Improving a nanobody against a nucleotidyltransferase domain-containing protein, one mutant at a time

The target is a nucleotidyltransferase domain-containing protein from Thermodesulfobacteriota.

Target sequence: MVSFEEVRRRLSPVWEAFPEVKFAYLFGSQASGQAGPLSDIDLAVYLEPYSHRRFLELYAACLRALKRDKMDLVVLNRAENLILLENIIREGKLLLERDRGARFEFEVETLHLALDFREMRRRILGR
Starting nanobody, numbered sequentially along the chain: QVQLVESGGGLVQAGGSLRLSCAASGRTSSIYLMGWFRQAPGKEREIVGAIYSKLPAEYYADSVRGRVTISRDYAQNTVYLQMNSLKPEDTAVYYCAARSRGSYSGFVNADKVDYWGQGTQVTVSS

A model of the two together, with the target as the first chain:
């Protein structure tokens, strides 16, 4: 039901209230642009500085803007799942980019770590 | 040991174009980022742009965005900087830069660069 362009439009006021969001992606099934219910909206944000209180406020603000009672919100610079992060970078759609240098450095670091992790796994497991 | 050799600098009229080349030699298999910095007279060395070797990911500084393109010849370990619509403000020494393994971060900041070229002068006349 809700397109990428609609998600981007609805979240624009949220970004103005949260300058600590340096960049953000829409990922998961909604990133494909398919129409459907918003029950599976997946957002990823880079928060600098990070505060748990501000994260909760951001989550609530996003729910209100998207007219949802739940969603997934990943904090890119605190997540530990490299496979998830790699998928967000490769397949997600960019919603916001305030700091192009920070995004580039994050993507390079994440993709490089993911490549090294796969190489290490291959050597240990023989695959 | 990585050596970077720039070429293609020179004098060009404002509005013109210029293509810089940087050939990497030595232990180049460890290089995952290459790019260009520049230093104008009286200014600090600043990034122009960078390219990640494993994927086609590129970065350009705001001052040159839309006017420059970085490309790479993987077979020759050569990186190019195509500059169009040149302005007198683009006058600077242009340095090839590379970052090797040992850190996973990029090098938007000059102090993270592991290898520098000698530099090539670009002069844009009005």
């Amino acid at each position: 039901m809700v397109s990428f362009e609609e998600v981007r439009r609805r979240l624009s006021p949220v970004w103005e209230a949260f300058p600590e969001v340096k960049f953000a992606y829409l990922f998961g099934s909604q990133a494909s642009g398919q129409a459907g219910p918003l029950s599976d909206i997946d957002l990823a944000v880079y928060l600098e500085p990070y505060s748990h209180r501000r994260f909760l406020e951001l989550y609530a603000a996003c729910l209100r803007a998207l007219k949802r009672d739940k969603m997934d919100l990943v904090v890119l610079n605190r997540a530990e799942n490299l496979i998830l992060l790699e998928n967000i970078i490769r397949e997600g759609k960019l919603l916001l980019e305030r700091d192009r240098g920070a995004r580039f450095e994050f993507e390079v670091e994440t993709l490089h770590l993911a490549l090294d992790f796969r190489e290490m796994r291959r050597r240990i497991l023989g695959r | 040991q990585v050596q970077l050799v720039e070429s293609g600098g020179g004098l060009v009229q404002a509005g013109g174009s210029l293509r810089l080349s940087c050939a990497a030699s030595g232990r180049t298999s460890s290089i995952y980022l290459m790019g260009w910095f520049r230093q104008a007279p009286g200014k600090e060395r600043e990034i122009v742009g960078a390219i990640y070797s494993k994927l086609p990911a590129e970065y350009y500084a705001d001052s040159v965005r839309g006017r420059v393109t970085i490309s790479r010849d993987y077979a020759q370990n050569t990186v190019y900087l195509q500059m169009n619509s040149l302005k007198p403000e683009d006058t600077a020494v242009y340095y090839c830069a590379a970052r090797s393994r040992g850190s996973y971060s990029g090098f938007v900041n000059a102090d993270k660069v592991d290898y520098w070229g000698q530099g090539t002068q670009v002069t844009v006349s009005s």

Structures and outcomes alike are computed rather than measured: each effect reported here rests on an interface score from a structure prediction model.

1. The first mutant carried two substitutions in CDR3, S105→G and V108→L. It is expected to be a far stronger binder than the starting design, and both changes were carried forward. The starting design had no reliably predicted placement on the target, so there are no earlier contacts to compare. In the mutant, the binder's L108 lay against the target's G101, F104 and E105, and its backbone hydrogen-bonded to E105. The binder's G105 only grazed the target's E105 and E109. Leucine is larger than valine and equally greasy, which probably suits the surface around F104, but the two substitutions were not tested apart.

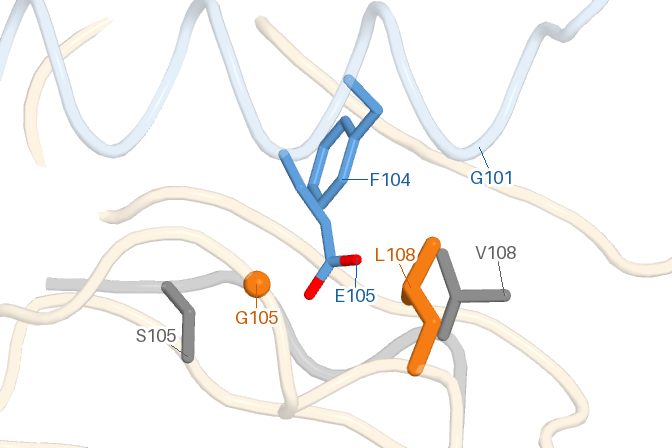
Close-up of V108→L and S105→G, with the old side chains in gray, the new ones in orange and the target's G101, F104 and E105 in blue. These views use one predicted model apiece and draw its polar contacts as dashes; the text counts only contacts that most of the models share.

2. The next mutant combined L55→Y and A57→R in CDR2 with R101→P and V113→Q in CDR3. It is expected to be a stronger binder than the incumbent, and all four substitutions were kept. L55 had rested on the target's L111; Y55 covered both L111 and R90 and hydrogen-bonded to R118. A57 had made only slight contact with F104, whereas R57 reached F104 and L111, hydrogen-bonded to the backbone of I89 and formed a salt bridge with E107. P101 gained a backbone hydrogen bond to H112, while Q113, like V113 before it, had no steady contact. Elsewhere, the binder's Y32 left the target's V108 and E109 for L115, and Y52 and Y104 each gained contact with H112. The new opposite-charge pairing at R57 is a likely contributor, though the gain belongs to the group.

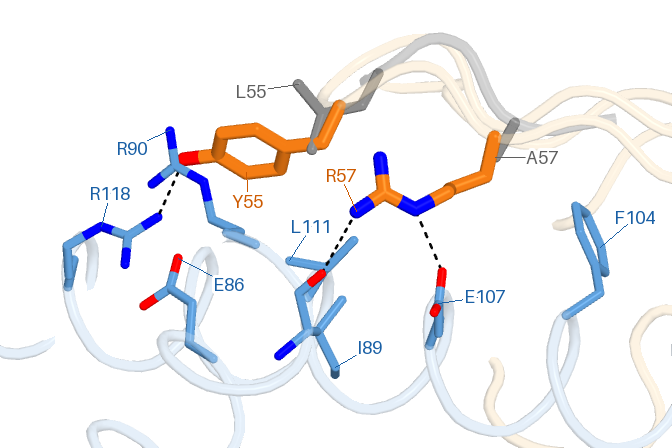
Close-up of A57→R and L55→Y beside the target's E86, I89, R90, F104, E107, L111 and R118.

3. Two tyrosines were replaced in the third mutant: Y32→T in CDR1 and Y104→M in CDR3. This mutant is expected to be a weaker binder than the incumbent, which stayed in place. Y32 had lain against the target's H112 and L115; T32 kept only H112. Y104 had touched E109, H112 and L113 and hydrogen-bonded to D116; M104 kept E109 and H112 but lost the other two partners. Y55 picked up L115, evidently without making good the loss. Threonine is smaller than tyrosine and methionine cannot form tyrosine's side-chain hydrogen bond, so either change may have contributed.

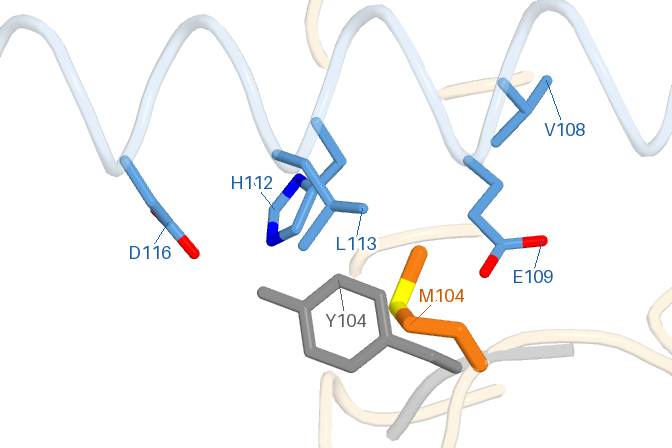
Close-up of Y104→M beside the target's V108, E109, H112, L113 and D116.

4. Y59→M in CDR2 was paired with G105→P in CDR3. The mutant is expected to be a far weaker binder, and the incumbent was retained. In the incumbent, Y59 lay across the target's R100, G101 and F104, while G105 made only light contact with E105 and E109. The mutant had no dependable predicted placement, so its new contacts cannot be read. Methionine is greasy but not aromatic, and proline is much more rigid than glycine; either property could be at fault, and the pair does not say which.

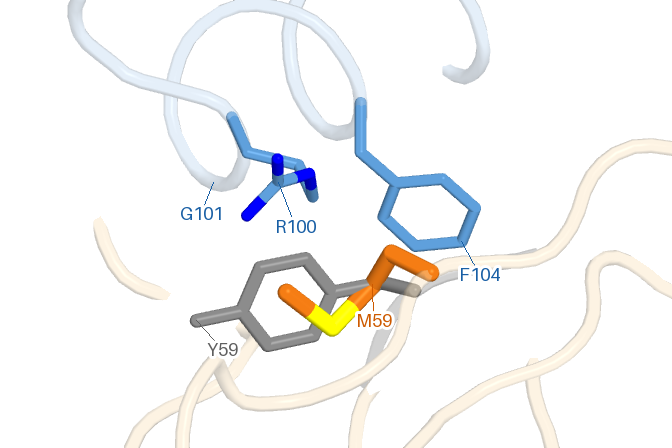
Close-up of Y59→M beside the target's R100, G101 and F104.

5. Here Y59→G in CDR2 was joined by F107→N in CDR3. The mutant is expected to be a far weaker binder than the incumbent, which was left unchanged. Again the prediction gave no trustworthy placement. What the incumbent stood to lose is clear: Y59's contacts with R100, G101 and F104, and F107's with the target's E105, V108 and E109. F107 also made a backbone hydrogen bond to E105. Glycine has no side chain to cover a surface, and asparagine is smaller and more polar than phenylalanine, so lost contact area is a reasonable inference for the pair.

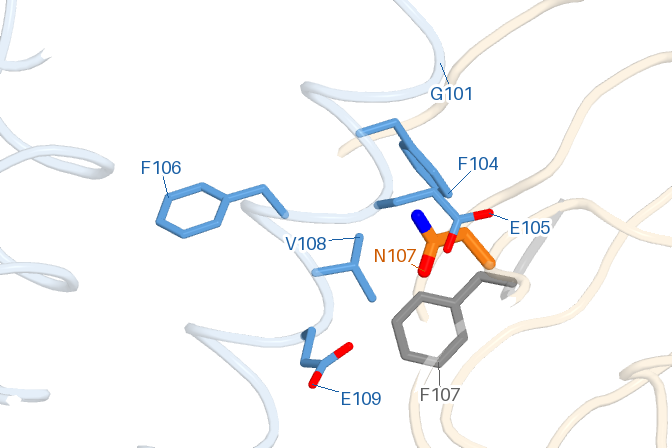
Close-up of F107→N, with the mutant laid onto the earlier design's pose, beside the target's G101, F104, E105, F106, V108 and E109.

6. Y55→G in CDR2 and Y104→G in CDR3 removed two large side chains together. Even so, the mutant is expected to bind about as well as the incumbent, which was kept. G55 had no steady contact, so those with R90, L111 and R118 disappeared. G104 merely brushed E109, giving up H112, L113 and D116. Y32 also lost the target's L115, and F107 lost E109. In return, Y32 and R57 touched the target's V108, and P101 lay against H112. These replacements may have offset the losses, but the contacts do not fully explain so even a result. It is a warning against judging a residue by its list of contacts alone.

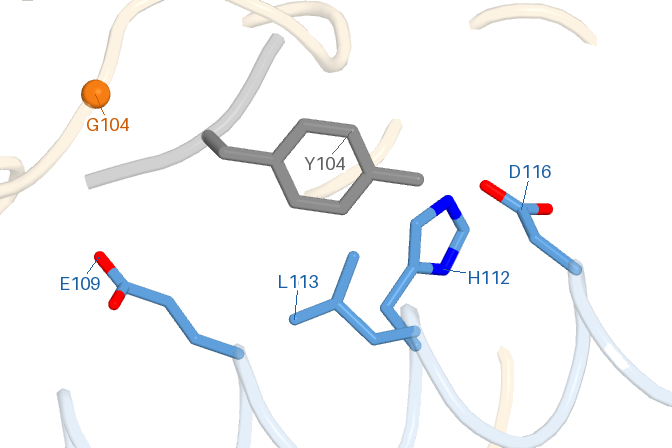
Close-up of Y104→G beside the target's E109, H112, L113 and D116.

7. The seventh mutant combined Y52→N in CDR2 with G105→H in CDR3. It is expected to be a far weaker binder, and the incumbent stood. Y52 had rested on the target's V108 and H112 and hydrogen-bonded to H112; N52 kept only the contact with V108. H105 grazed E109 but no longer E105. The damage spread: Y32 lost L115, Y55 lost its hydrogen bond to R118, and R57 lost L111. Asparagine is much smaller than tyrosine, which may account for the lost hold on H112, but the share due to H105 is unknown.

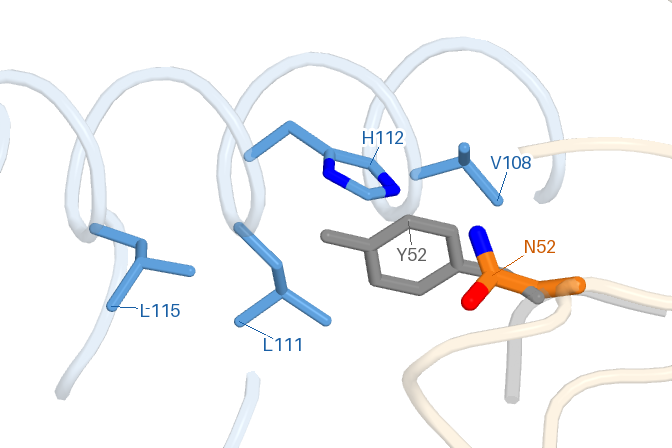
Close-up of Y52→N beside the target's V108, L111, H112 and L115.

8. Four positions changed at once: Y52→V, Y55→P and Y59→L in CDR2, and L108→V in CDR3, the last restoring the starting residue. The mutant is expected to be a far weaker binder than the incumbent, which remained. It had no reliable predicted placement. At stake were Y52's contacts with the target's V108 and H112, Y55's with R90, L111 and R118, Y59's with R100, G101 and F104, and L108's with G101, F104 and E105. All four replacements are smaller than the residues they displaced, and three of them remove an aromatic ring. Lost coverage is the likely theme, with no single culprit identified.

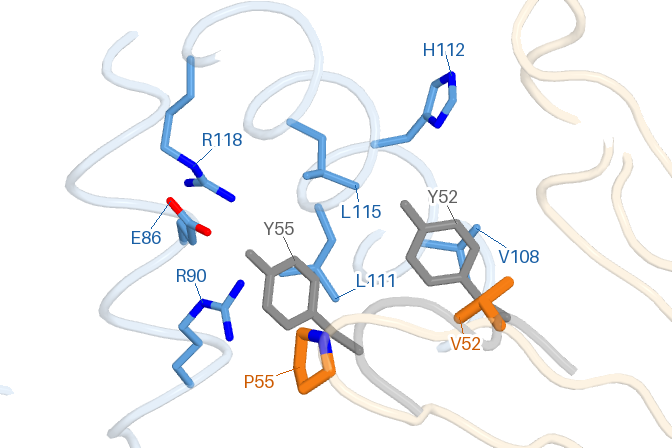
Close-up of Y52→V and Y55→P beside the target's E86, R90, V108, L111, H112, L115 and R118.

9. Two CDR2 residues were exchanged, I51→L and E58→M. The mutant is expected to bind about equally well, so the incumbent was not replaced. Both original residues touched the target's F104 only lightly, and so did both successors. I51→L swaps one greasy side chain for another of the same size, while E58→M removes a negative charge. That charge had no listed partner on the target, which probably explains why its loss mattered so little.

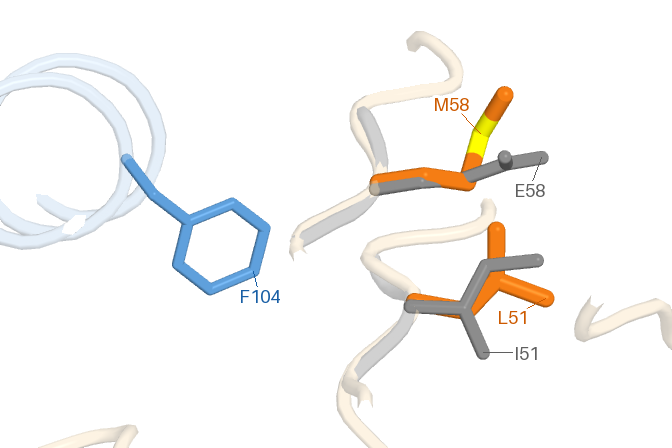
Close-up of I51→L and E58→M beside the target's F104.

10. Y52→F in CDR2 was tested with Y104→N in CDR3. The mutant is expected to be a weaker binder, and the incumbent held its place. F52 still covered the target's V108 and H112 and added L111, but the hydrogen bond to H112 was gone. N104 made no steady contact, losing E109, H112, L113 and D116. Y55 exchanged its hydrogen bond to R118 for one to E86 and gained L115, while Y32 lost L115 and R57 lost F104. Phenylalanine lacks tyrosine's hydroxyl, which fits the lost bond at position 52, but the weakening cannot be assigned to either substitution.

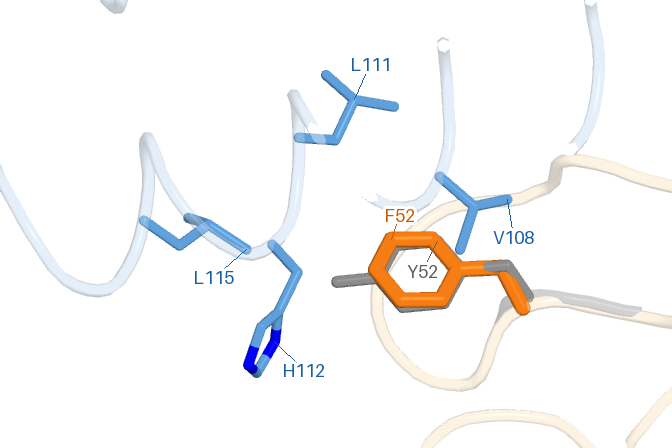
Close-up of Y52→F beside the target's V108, L111, H112 and L115.

11. This mutant carried Y32→R in CDR1 and A50→P in CDR2. It is expected to be a far weaker binder than the incumbent, which was retained. No dependable placement was predicted. In the incumbent, Y32 lay against the target's H112 and L115, and A50 against F104. Arginine brings a positive charge to a spot beside a greasy leucine, a plausible mismatch; proline could also have disturbed the local backbone. The two effects cannot be separated.

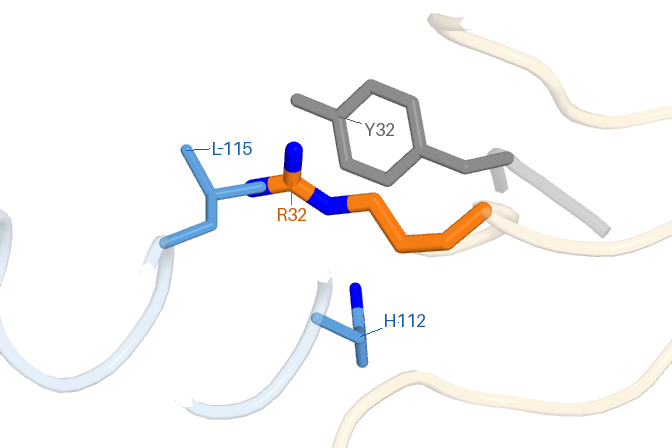
Close-up of Y32→R, with the mutant laid onto the earlier design's pose, beside the target's H112 and L115.

12. Four substitutions were combined: Y32→F in CDR1, Y55→R and R57→P in CDR2, and Y104→H in CDR3. The mutant is expected to be a weaker binder, leaving the incumbent in place. F32 kept H112 but not L115. R55 sat near the target's R90, like charge facing like. P57 still touched F104, E107 and L111 but lost the salt bridge to E107 and the hydrogen bond to I89's backbone. H104 hydrogen-bonded to E109 and kept L113, but lost H112 and D116. Y52 lost H112 altogether, and L108 lost its side contact with E105. Unfavorable charge placement is a likely part of the cause, though four changes blur the picture.

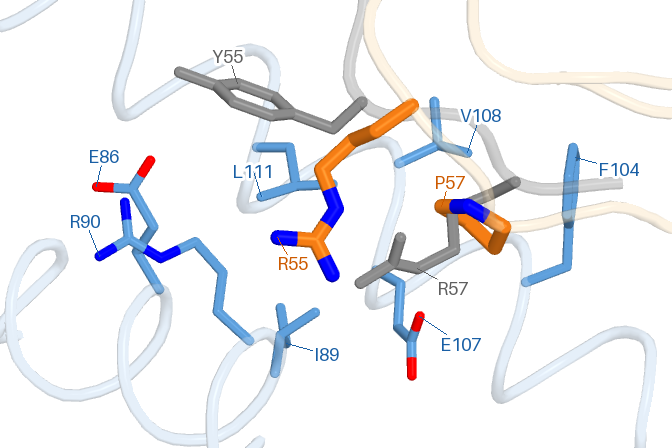
Close-up of R57→P and Y55→R beside the target's E86, I89, R90, F104, E107, V108 and L111.

13. Another four-part mutant had R57→K and Y59→T in CDR2, with Y104→V and L108→K in CDR3. It is expected to be a far weaker binder than the incumbent, which was kept. The prediction offered no trustworthy placement. R57→K preserves the positive charge, but the other three are more drastic. Y59 and Y104 lost their aromatic rings, and L108, which had rested on the target's G101, F104 and E105, became a charged lysine. Putting charge where a greasy side chain had met F104 is one plausible fault among several.

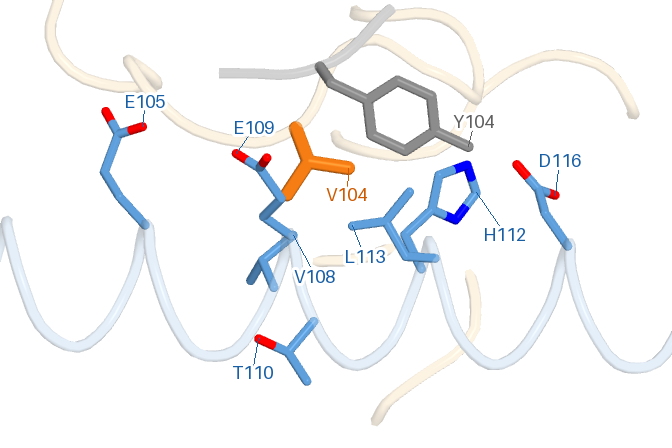
Close-up of Y104→V, with the mutant laid onto the earlier design's pose, beside the target's E105, V108, E109, T110, H112, L113 and D116.

14. E58→M in CDR2 returned, this time with F107→H in CDR3. The mutant is expected to be a weaker binder, and the incumbent stayed. M58 again only skimmed F104. H107 kept the backbone hydrogen bond to E105 and the contacts with the target's E105, V108 and E109, and even added a hydrogen bond to E109. R57, however, lost F104. Since E58→M had been part of a neutral pair, suspicion falls on H107, whose ring is smaller and more polar than phenylalanine's. That remains an inference, because the contacts at position 107 look no poorer.

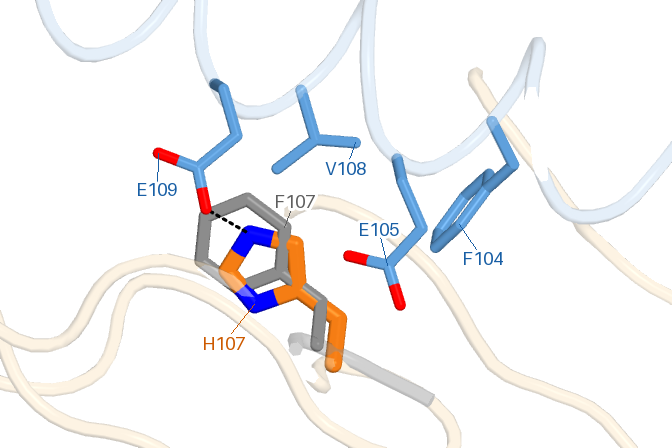
Close-up of F107→H beside the target's F104, E105, V108 and E109.

15. Y55→F in CDR2 was combined with N109→R in CDR3. The mutant is expected to bind about as well as the incumbent, which was not replaced. F55 still lay against the target's R90 and L111 but lost the hydrogen bond to R118. N109 had made slight contact with E105, and R109 had no steady contact at all. The ring at position 55 was preserved, so its hydroxyl may add little, unless R109 hid a small cost.

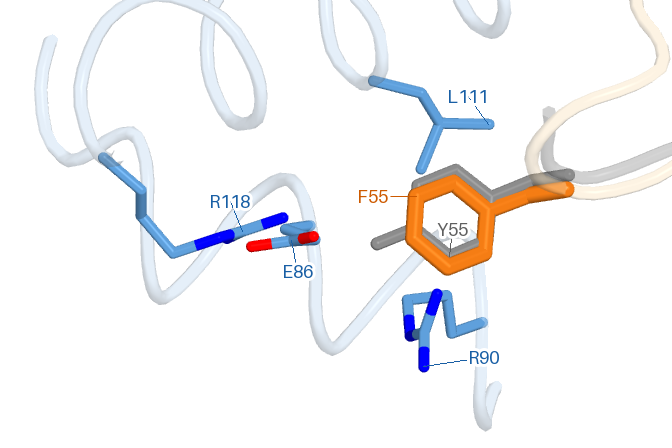
Close-up of Y55→F beside the target's E86, R90, L111 and R118.

16. Two CDR3 residues changed in this mutant, F107→W and N109→S. It is expected to be a stronger binder than the incumbent, and both substitutions were adopted. W107 kept the backbone hydrogen bond to E105 and the contacts with the target's E105, V108 and E109, then added contact with H112 and a hydrogen bond to E109. S109 lost N109's slight touch on E105. Nearby, R57 now also lay against E107, and Y104 hydrogen-bonded to H112's backbone. Tryptophan offers a larger aromatic surface than phenylalanine, plus a polar group, which probably helped; S109 was not tested alone.

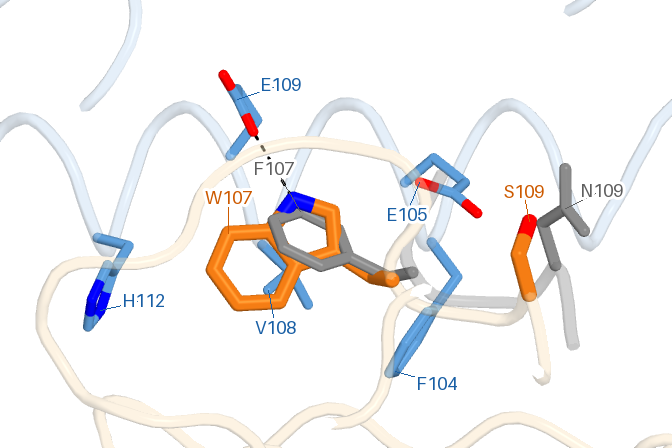
Close-up of F107→W and N109→S beside the target's F104, E105, V108, E109 and H112.

The sixteenth mutant is the overall best, expected to be a far stronger binder than the starting design, with a confidently predicted interface.

Final nanobody: QVQLVESGGGLVQAGGSLRLSCAASGRTSSIYLMGWFRQAPGKEREIVGAIYSKYPREYYADSVRGRVTISRDYAQNTVYLQMNSLKPEDTAVYYCAARSPGSYGGWLSADKQDYWGQGTQVTVSS

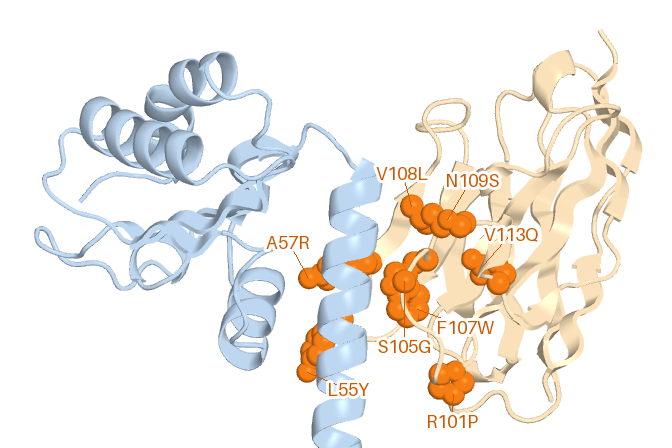
The whole final complex, with the target in pale blue, the nanobody in pale orange and the side chains that differ from the start as orange spheres.

What this target wants from a binder, as far as the predictions show, is a broad, largely aromatic surface for its helices, backed by a few well-placed polar contacts. In CDR3, the predictions favor a large aromatic at binder position 107, tryptophan above all, and a leucine at 108 to meet the target's F104. Glycine at 105 is the safest choice seen, since the mutants with proline or histidine there fared far worse, though always with a partner change. In CDR2, tyrosine is favored at 59, where every mutant replacing it fell sharply, and at 52, where every replacement accompanied a loss. Arginine at 57 pairs well with the target's E107. In CDR1, tyrosine at 32 is the best choice seen beside H112 and L115.

Other positions are more forgiving or less certain. Position 55 accepted phenylalanine, and glycine at both 55 and 104 together cost nothing, so their tyrosines may matter less than their contacts suggest. Positions 51, 58 and 109 look tolerant. The predictions advise against positive charge near the target's R90, against charge in place of L108, and against small or polar residues at 59 and 107. Because substitutions always came in groups, these are leanings, best checked one change at a time.